# Design review: a minibinder against a NADAR domain-containing protein

A tryptophan near the C-terminus of the target, a NADAR domain-containing protein, is the most distinctive residue of this site. It sits on a helix among other aromatic side chains, and nearby loops complete the surface facing the 71-residue minibinder. Every structure here is computed and every outcome is inferred from those models, with nothing measured.

Target sequence: MSSMEGEKVTLVQPIVKFDGQYRWLSNFYEIPVKVGNLTFANNEAAFQGAKYKAAKCDQAEQYRYLEKMVQADAQTAKNMGRRIPLDLDKWESIKVTCMREVVKAKFDQHDDLRVKLIETGAALLVEGNHWGDKFWGRCEGKGLNVLGSILMELRGYYFWKEYQSIW

Starting binder sequence: SKEELVENALEALRILSEAAMKQAKEDGIDLDKANQHLVKFYKKVMKQIGSDEGERRALEILQEILEKAKQ

Structure prediction before any mutation:
């Protein structure tokens, strides 16, 4: 392995949309993600599930929300998350932490995806979208790209945990 | 363009390096040694892009990050 590292080409071209060969970077990629004692079918469901912490509903409704969320594909999870009544101030205060947690869980739990993330090298990772999300991603080159930043931070974290044989 | 590629790489490398140095510090790793590994990586990136100016800028960023981590 060490001799091949010296000749590896480092990816430097930006990845500006999480689709096609880069679909695995998307929260919509269907892959099991365990958070606490629950296993979701995809990272979108894990993230939308975290809304129970800010939901304006009783414990019985929270349980039903999570029970359905563990069965949800990514599009269903997103639709469910849009419909749950939220304490918006509470949700806004925790949503980035929730996203970090579920993204880290995904890559901690799937070695092949973790290797792929490390192999993106120096590429800028941008969640490009056409629907105007400028918080998590970028639309027409504008936005905070918080999801992309979380992914690149995680790449740096793994840089130290697994680094020397790959770079 | 080459300039755009350098700017994108510098943005991505800053984020990676800040996270890596934070983790190295938390793990009790020699920060100068950690910095040396990042320097090797950034030189490889900028050599592949073909930008001496990109390399200079990347090394300045790494020095800033190292100094912050040592505070």
């Amino acid at each position: 392995m060490s001799s091949m590292e010296g000749e590896k080409v480092t990816l430097v071209q930006p990845i500006v949309k999480f689709d096609g060969q880069y679909r695995w970077l998307s929260n919509f990629y269907e892959i099991p993600v365990k958070v606490g004692n629950l296993t979701f079918a995809n990272n979108e469901a894990a993230f939308q599930g975290a809304k129970y912490k800010a939901a304006k509903c009783d414990q019985a409704e929270q349980y039903r929300y999570l029970e359905k969320m563990v069965q949800a594909d990514a599009q269903t999870a997103k639709n469910m998350g849009r419909r749950i009544p939220l304490d918006l101030d509470k949700w806004e205060s925790i949503k980035v932490t929730c996203m970090r947690e579920v993204v880290k869980a995904k890559f901690d739990q799937h070695d092949d995806l973790r290797v792929k993330l490390i192999e993106t090298g120096a590429a800028l990772l941008v969640e490009g979208n056409h629907w105007g999300d400028k918080f998590w991603g970028r639309c027409e080159g504008k936005g905070l790209n918080v999801l992309g930043s979380i992914l690149m931070e995680l790449r740096g974290y793994y840089f130290w945990k697994e680094y020397q044989s790959i770079w | 363009s080459k300039e755009e590629l350098v700017e994108n790489a510098l943005e991505a490398l800053r984020i990676l390096s800040e996270a890596a140095m934070k983790q190295a510090k938390e793990d009790g790793i020699d920060l100068d040694k950690a910095n040396q590994h990042l320097v090797k990586f950034y030189k490889k990136v900028m050599k592949q892009i073909g930008s001496d100016e990109g390399e200079r800028r990347a090394l300045e960023i790494l020095q800033e990050i190292l100094e912050k981590a040592k505070q």

In the starting model, binder A20, Q23, A24, A34 and H37 surround that tryptophan, target W160. Binder helix 1 lies along the target helix and across target L124, while helix 2 reaches the target loops carrying V9, T10, V12 and A122. Each mutant is a substitution in the running best, which is initially the starting binder.

1. When A24K is applied, binding to the target is predicted to weaken. Binder A24, in helix 1, rests against target W160. Lysine keeps that contact, but binder L38 loses its contact with target F159. A long, charged side chain may fit less comfortably than a methyl group beside these aromatic rings. The starting design remains the running best.

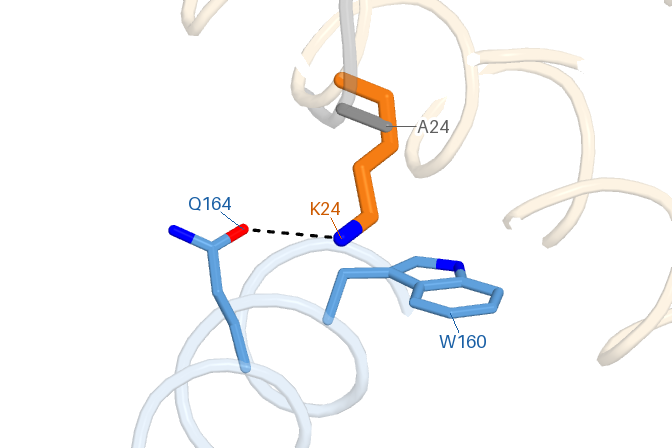
A24K is shown with target W160 and Q164, with the old side chain in gray, the new one in orange and target residues in blue. Dashes in these pictures mark polar contacts in a single prediction; the discussion ignores those that don't recur across predictions.

2. The K44W change is expected to hurt binding severely. Binder K44, in helix 2, only grazes target K8 and W167, and tryptophan finds no lasting partner. Binder Q48 also loses both its packing against target T10 and its hydrogen bond to that residue's backbone. The bulky ring plausibly unsettles this stretch of the interface while offering nothing in return, and K44 stays.

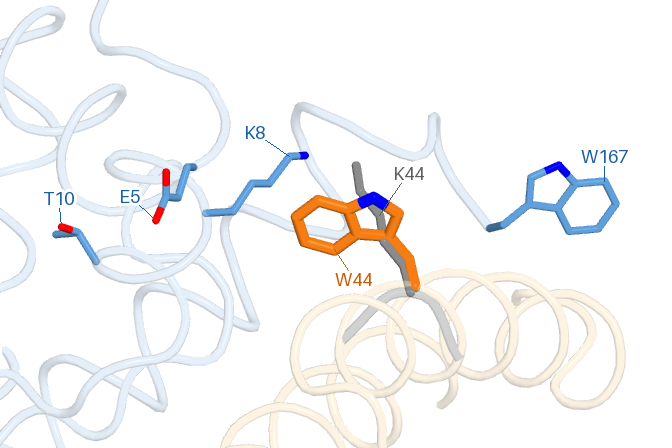
K44W is shown with target E5, K8, T10 and W167.

3. For F41Y, the predicted call is better. Binder F41, in helix 2, lies against target G121, A122 and W167. Tyrosine instead meets target T10 and F159 and forms a hydrogen bond to the backbone of A122. The hydroxyl probably anchors the ring to the loop while preserving aromatic packing, which appears to outweigh the lost contact between binder H37 and target W160. F41Y is carried forward.

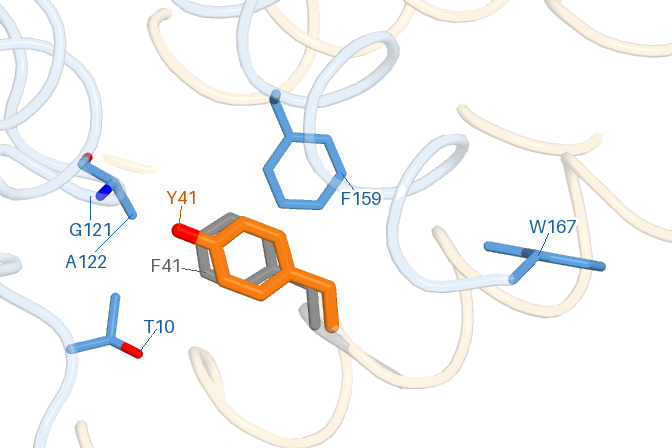
F41Y is shown with target T10, G121, A122, F159 and W167.

4. Against the target, A9V makes for a better predicted binder. Binder A9, in helix 1, makes only glancing contact with target A122, whereas valine reaches target V12. The branched side chain likely fills space that alanine leaves open, bringing nonpolar surfaces together with no other contact changing. A9V joins F41Y in the running best.

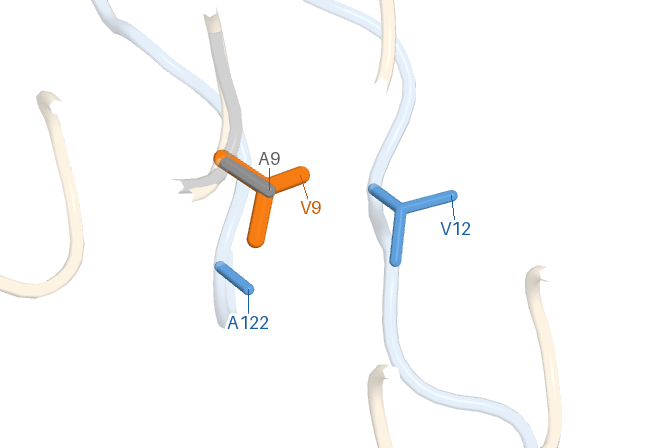
A9V is shown with target V12 and A122.

5. When A20F is applied, modelled binding strengthens. In the running best, binder A20 in helix 1 just brushes target G156 and W160. Phenylalanine settles against target F159, W160 and Y163, and burial within this aromatic cluster is the likely source of the gain. Elsewhere, binder D27 gains contact with target W160, and binder Y41 trades its packing against target T10 for a hydrogen bond. Binder A34 and L38 lose contact with target W160 and F159, respectively. A20F is carried forward.

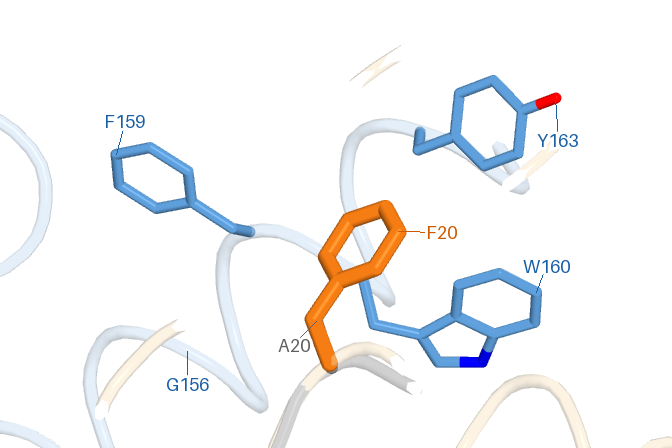
A20F is shown with target G156, F159, W160 and Y163.

6. The K33Y change is predicted to be roughly neutral for binding. Binder K33, in helix 2, skims target Y163. Tyrosine lies against target W167, and binder Q48 gains packing against target T10. These additions may be too peripheral to bury much surface, so an aromatic contact is not automatically a gain. The running best keeps K33.

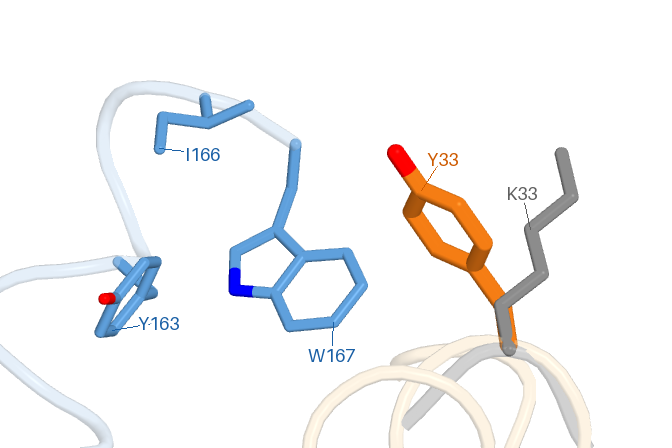
K33Y is shown with target Y163, I166 and W167.

7. For K44R, the computed call is no real difference. Lysine at this helix 2 position scarcely reaches target K8, while arginine donates a hydrogen bond to the backbone of target E5. A bond between a flexible side chain and the target's N-terminal stretch may repay little beyond the cost of ordering them. Arginine, unlike tryptophan, preserves lysine's charge and flexibility, which may explain why it is tolerated. K44 is retained.

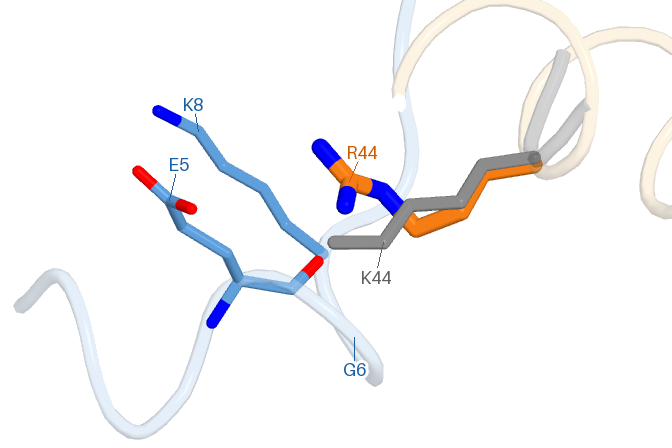
K44R is shown with target E5, G6 and K8.

8. Against the target, F20R makes for a far worse binder in the prediction. Binder F20 in helix 1 nestles among target F159, W160 and Y163. With arginine, the binder shifts on the target and the new side chain ends up near the like-charged target R100. Binder L16 loses target R155 and F159, and binder A19 loses target G156. Lost aromatic packing probably dislodges the helix, and charge repulsion may add to the penalty. F20 stays.

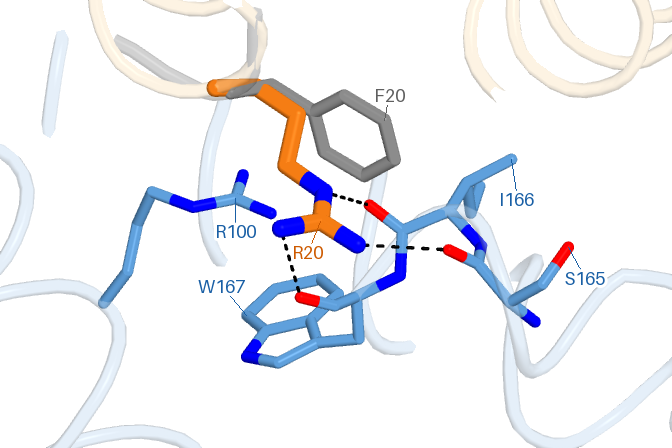
F20R is shown with target R100, S165, I166 and W167, with the old binder laid onto the new pose.

9. When N8E is applied, predicted binding stays about the same. Binder N8, in helix 1, sits against target P14 and L124, and glutamate does likewise. Binder Q48 also picks up packing against target T10. Neither proline nor leucine offers a charged partner, which may be why the carboxylate adds nothing. The running best keeps N8.

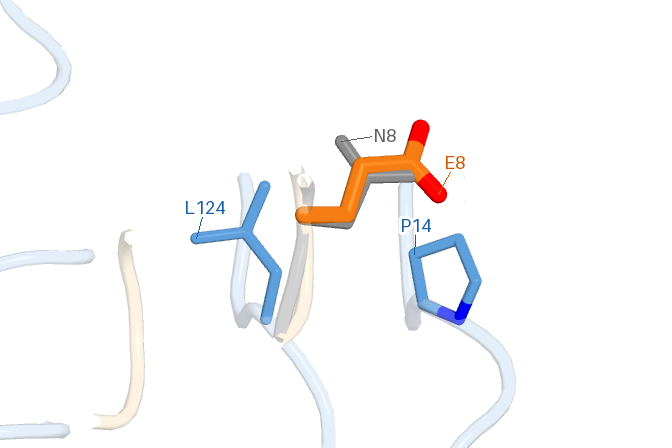
N8E is shown with target P14 and L124.

10. The E11R change is computed to be about neutral for binding. Binder E11, in helix 1, leans on target L124 and forms a salt bridge with target R138. Arginine gives up the bridge and retains only faint contact with L124, while binder K44 gains a hydrogen bond to the backbone of target G6. The bridge may be worth little, or the new bond may compensate, and the contacts do not settle which. E11 is retained.

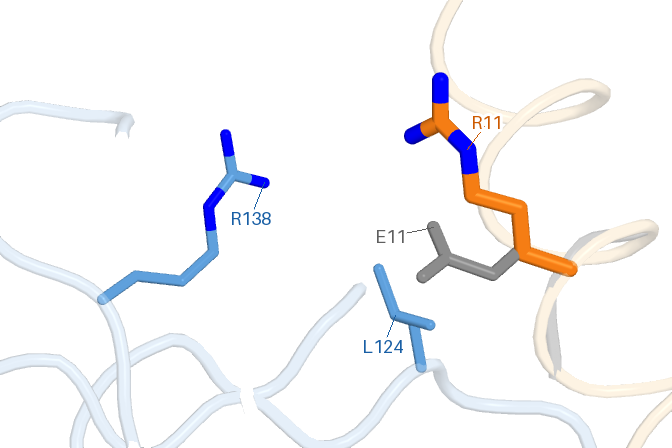
E11R is shown with target L124 and R138.

11. For N8H, the predicted call is essentially no difference. Histidine occupies the same helix 1 position against target P14 and L124 as asparagine does. An amide, a carboxylate and an imidazole all fare alike here, suggesting that this spot accepts moderate bulk without needing a particular polar group. N8 again stays.

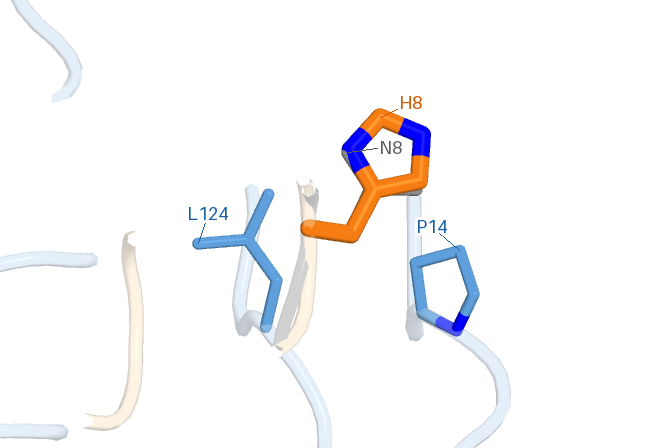
N8H is shown with target P14 and L124.

12. Against the target, Y42F makes for a binder of much the same expected strength. Binder Y42, in helix 2, has marginal contact with target A122, and phenylalanine has no persistent target contact. Binder Q48 gains packing against target T10, while binder I15 and L16 lose target S149 and R155, respectively. This hydroxyl seems dispensable, perhaps because it makes no hydrogen bond to the target, unlike that of binder Y41. The running best keeps Y42.

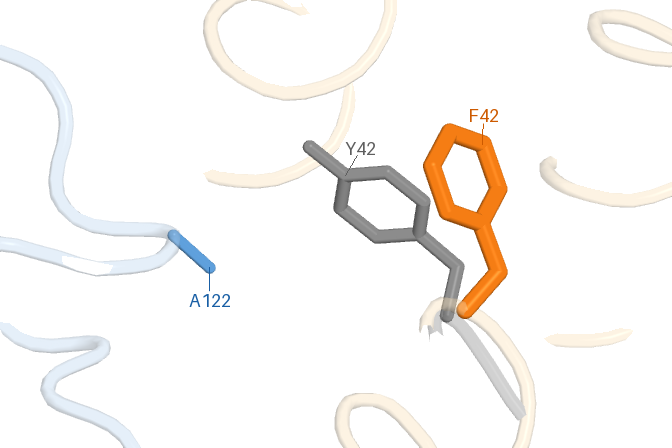
Y42F is shown with target A122.

13. When K33G is applied, binding is expected to persist largely unchanged. Both lysine and glycine at this helix 2 position make only slight contact with target Y163. Glycine generally destabilizes helices, but no binding penalty is evident here. Together with K33Y, this suggests that the side chain at binder position 33 matters little to the interface. The substitution is not carried forward.

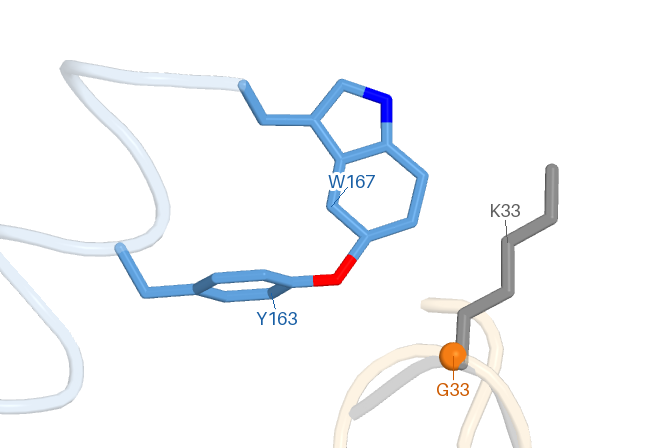
K33G is shown with target Y163 and W167.

14. The I49W change hurts predicted binding. Binder I49, in helix 2, presses against target V12, as does tryptophan. Binder Q48 gains packing against target T10, but binder Y41 loses its hydrogen bond to the same residue. The larger ring may alter how helix 2 sits on this loop, sacrificing a polar contact without finding a new partner of its own. I49 stays.

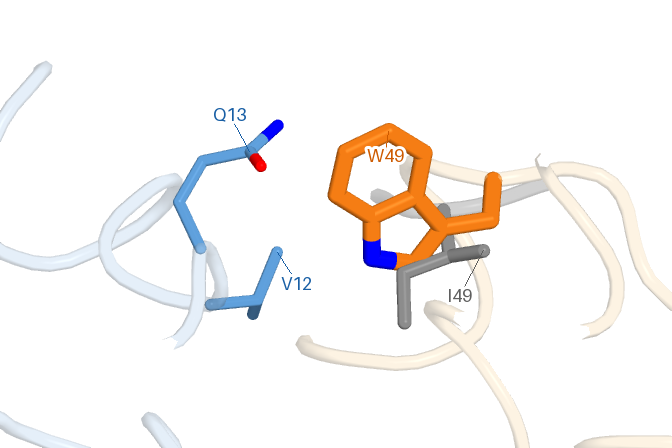
I49W is shown with target V12 and Q13.

15. For I15V, the modelled call is no appreciable difference. Binder I15, in helix 1, lies across target S149, M152 and E153. Valine is a carbon smaller but reaches the same residues, so the extra length of isoleucine appears unnecessary on this part of the target helix. The running best keeps I15.

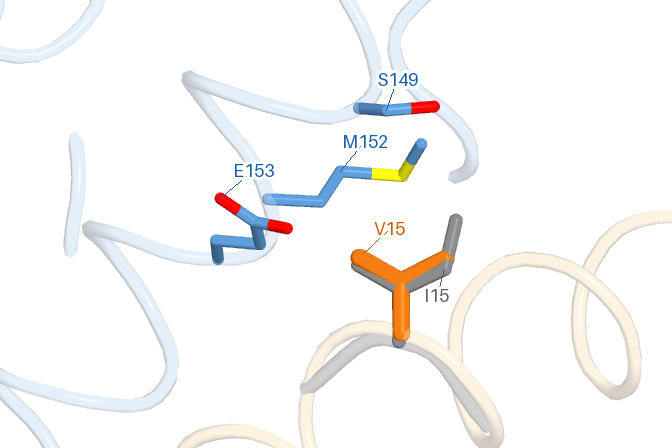
I15V is shown with target S149, M152 and E153.

16. Against the target, I15L makes for a binder predicted to be about unchanged. Leucine moves the branch point of this helix 1 side chain yet preserves isoleucine's contacts with target S149, M152 and E153. With valine also tolerated, the patch seems to accept aliphatic side chains without selecting an exact shape. I15 is retained.

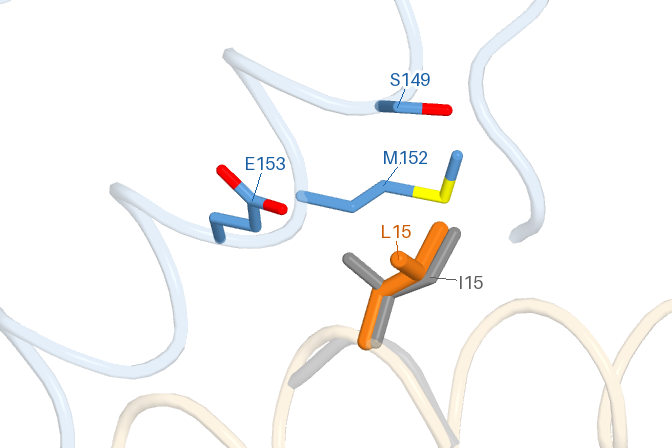
I15L is shown with target S149, M152 and E153.

The best design overall is mutant 5, which carries A9V+A20F+F41Y. It is predicted to bind far better than the starting design, and its interface is modelled with confidence.

Final binder sequence: SKEELVENVLEALRILSEAFMKQAKEDGIDLDKANQHLVKYYKKVMKQIGSDEGERRALEILQEILEKAKQ

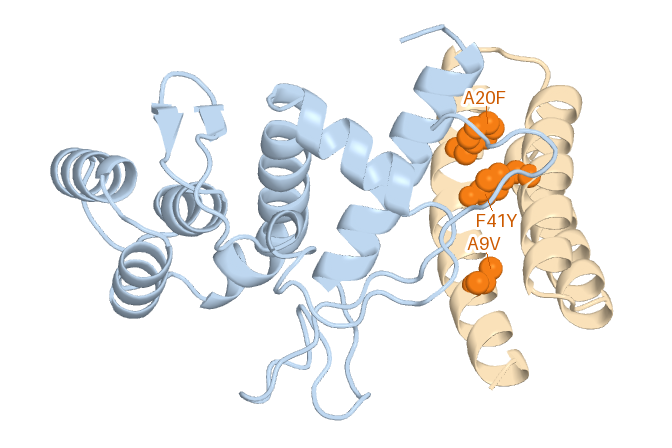
The final complex is shown with the target in pale blue, the binder in pale orange and the side chains of A9V+A20F+F41Y as orange spheres.

The predictions favor a binder that engages both the target's aromatic helix and its neighboring loops. Binder position 20 does best with phenylalanine against target F159, W160 and Y163. Position 41 favors tyrosine, which meets target F159 and hydrogen bonds to target T10 and the A122 backbone. Around target V12, the preference is for compact, branched hydrophobic side chains, with valine at binder position 9 and isoleucine at 49. Binder L16, A19 and Q23 also line the target helix, and binder Q48 bonds to the target T10 backbone, although no mutant tests these positions directly.

Binder position 15 accepts isoleucine, valine or leucine, and the substitutions tried at 8, 11, 33 and 42 leave predicted binding about the same. Position 44 suits a flexible, basic side chain, either lysine or arginine. The predictions argue against placing a long, positively charged side chain by the aromatic cluster, at binder position 24 and especially 20, and against tryptophan beside the target's N-terminal loop, at binder position 49 and especially 44.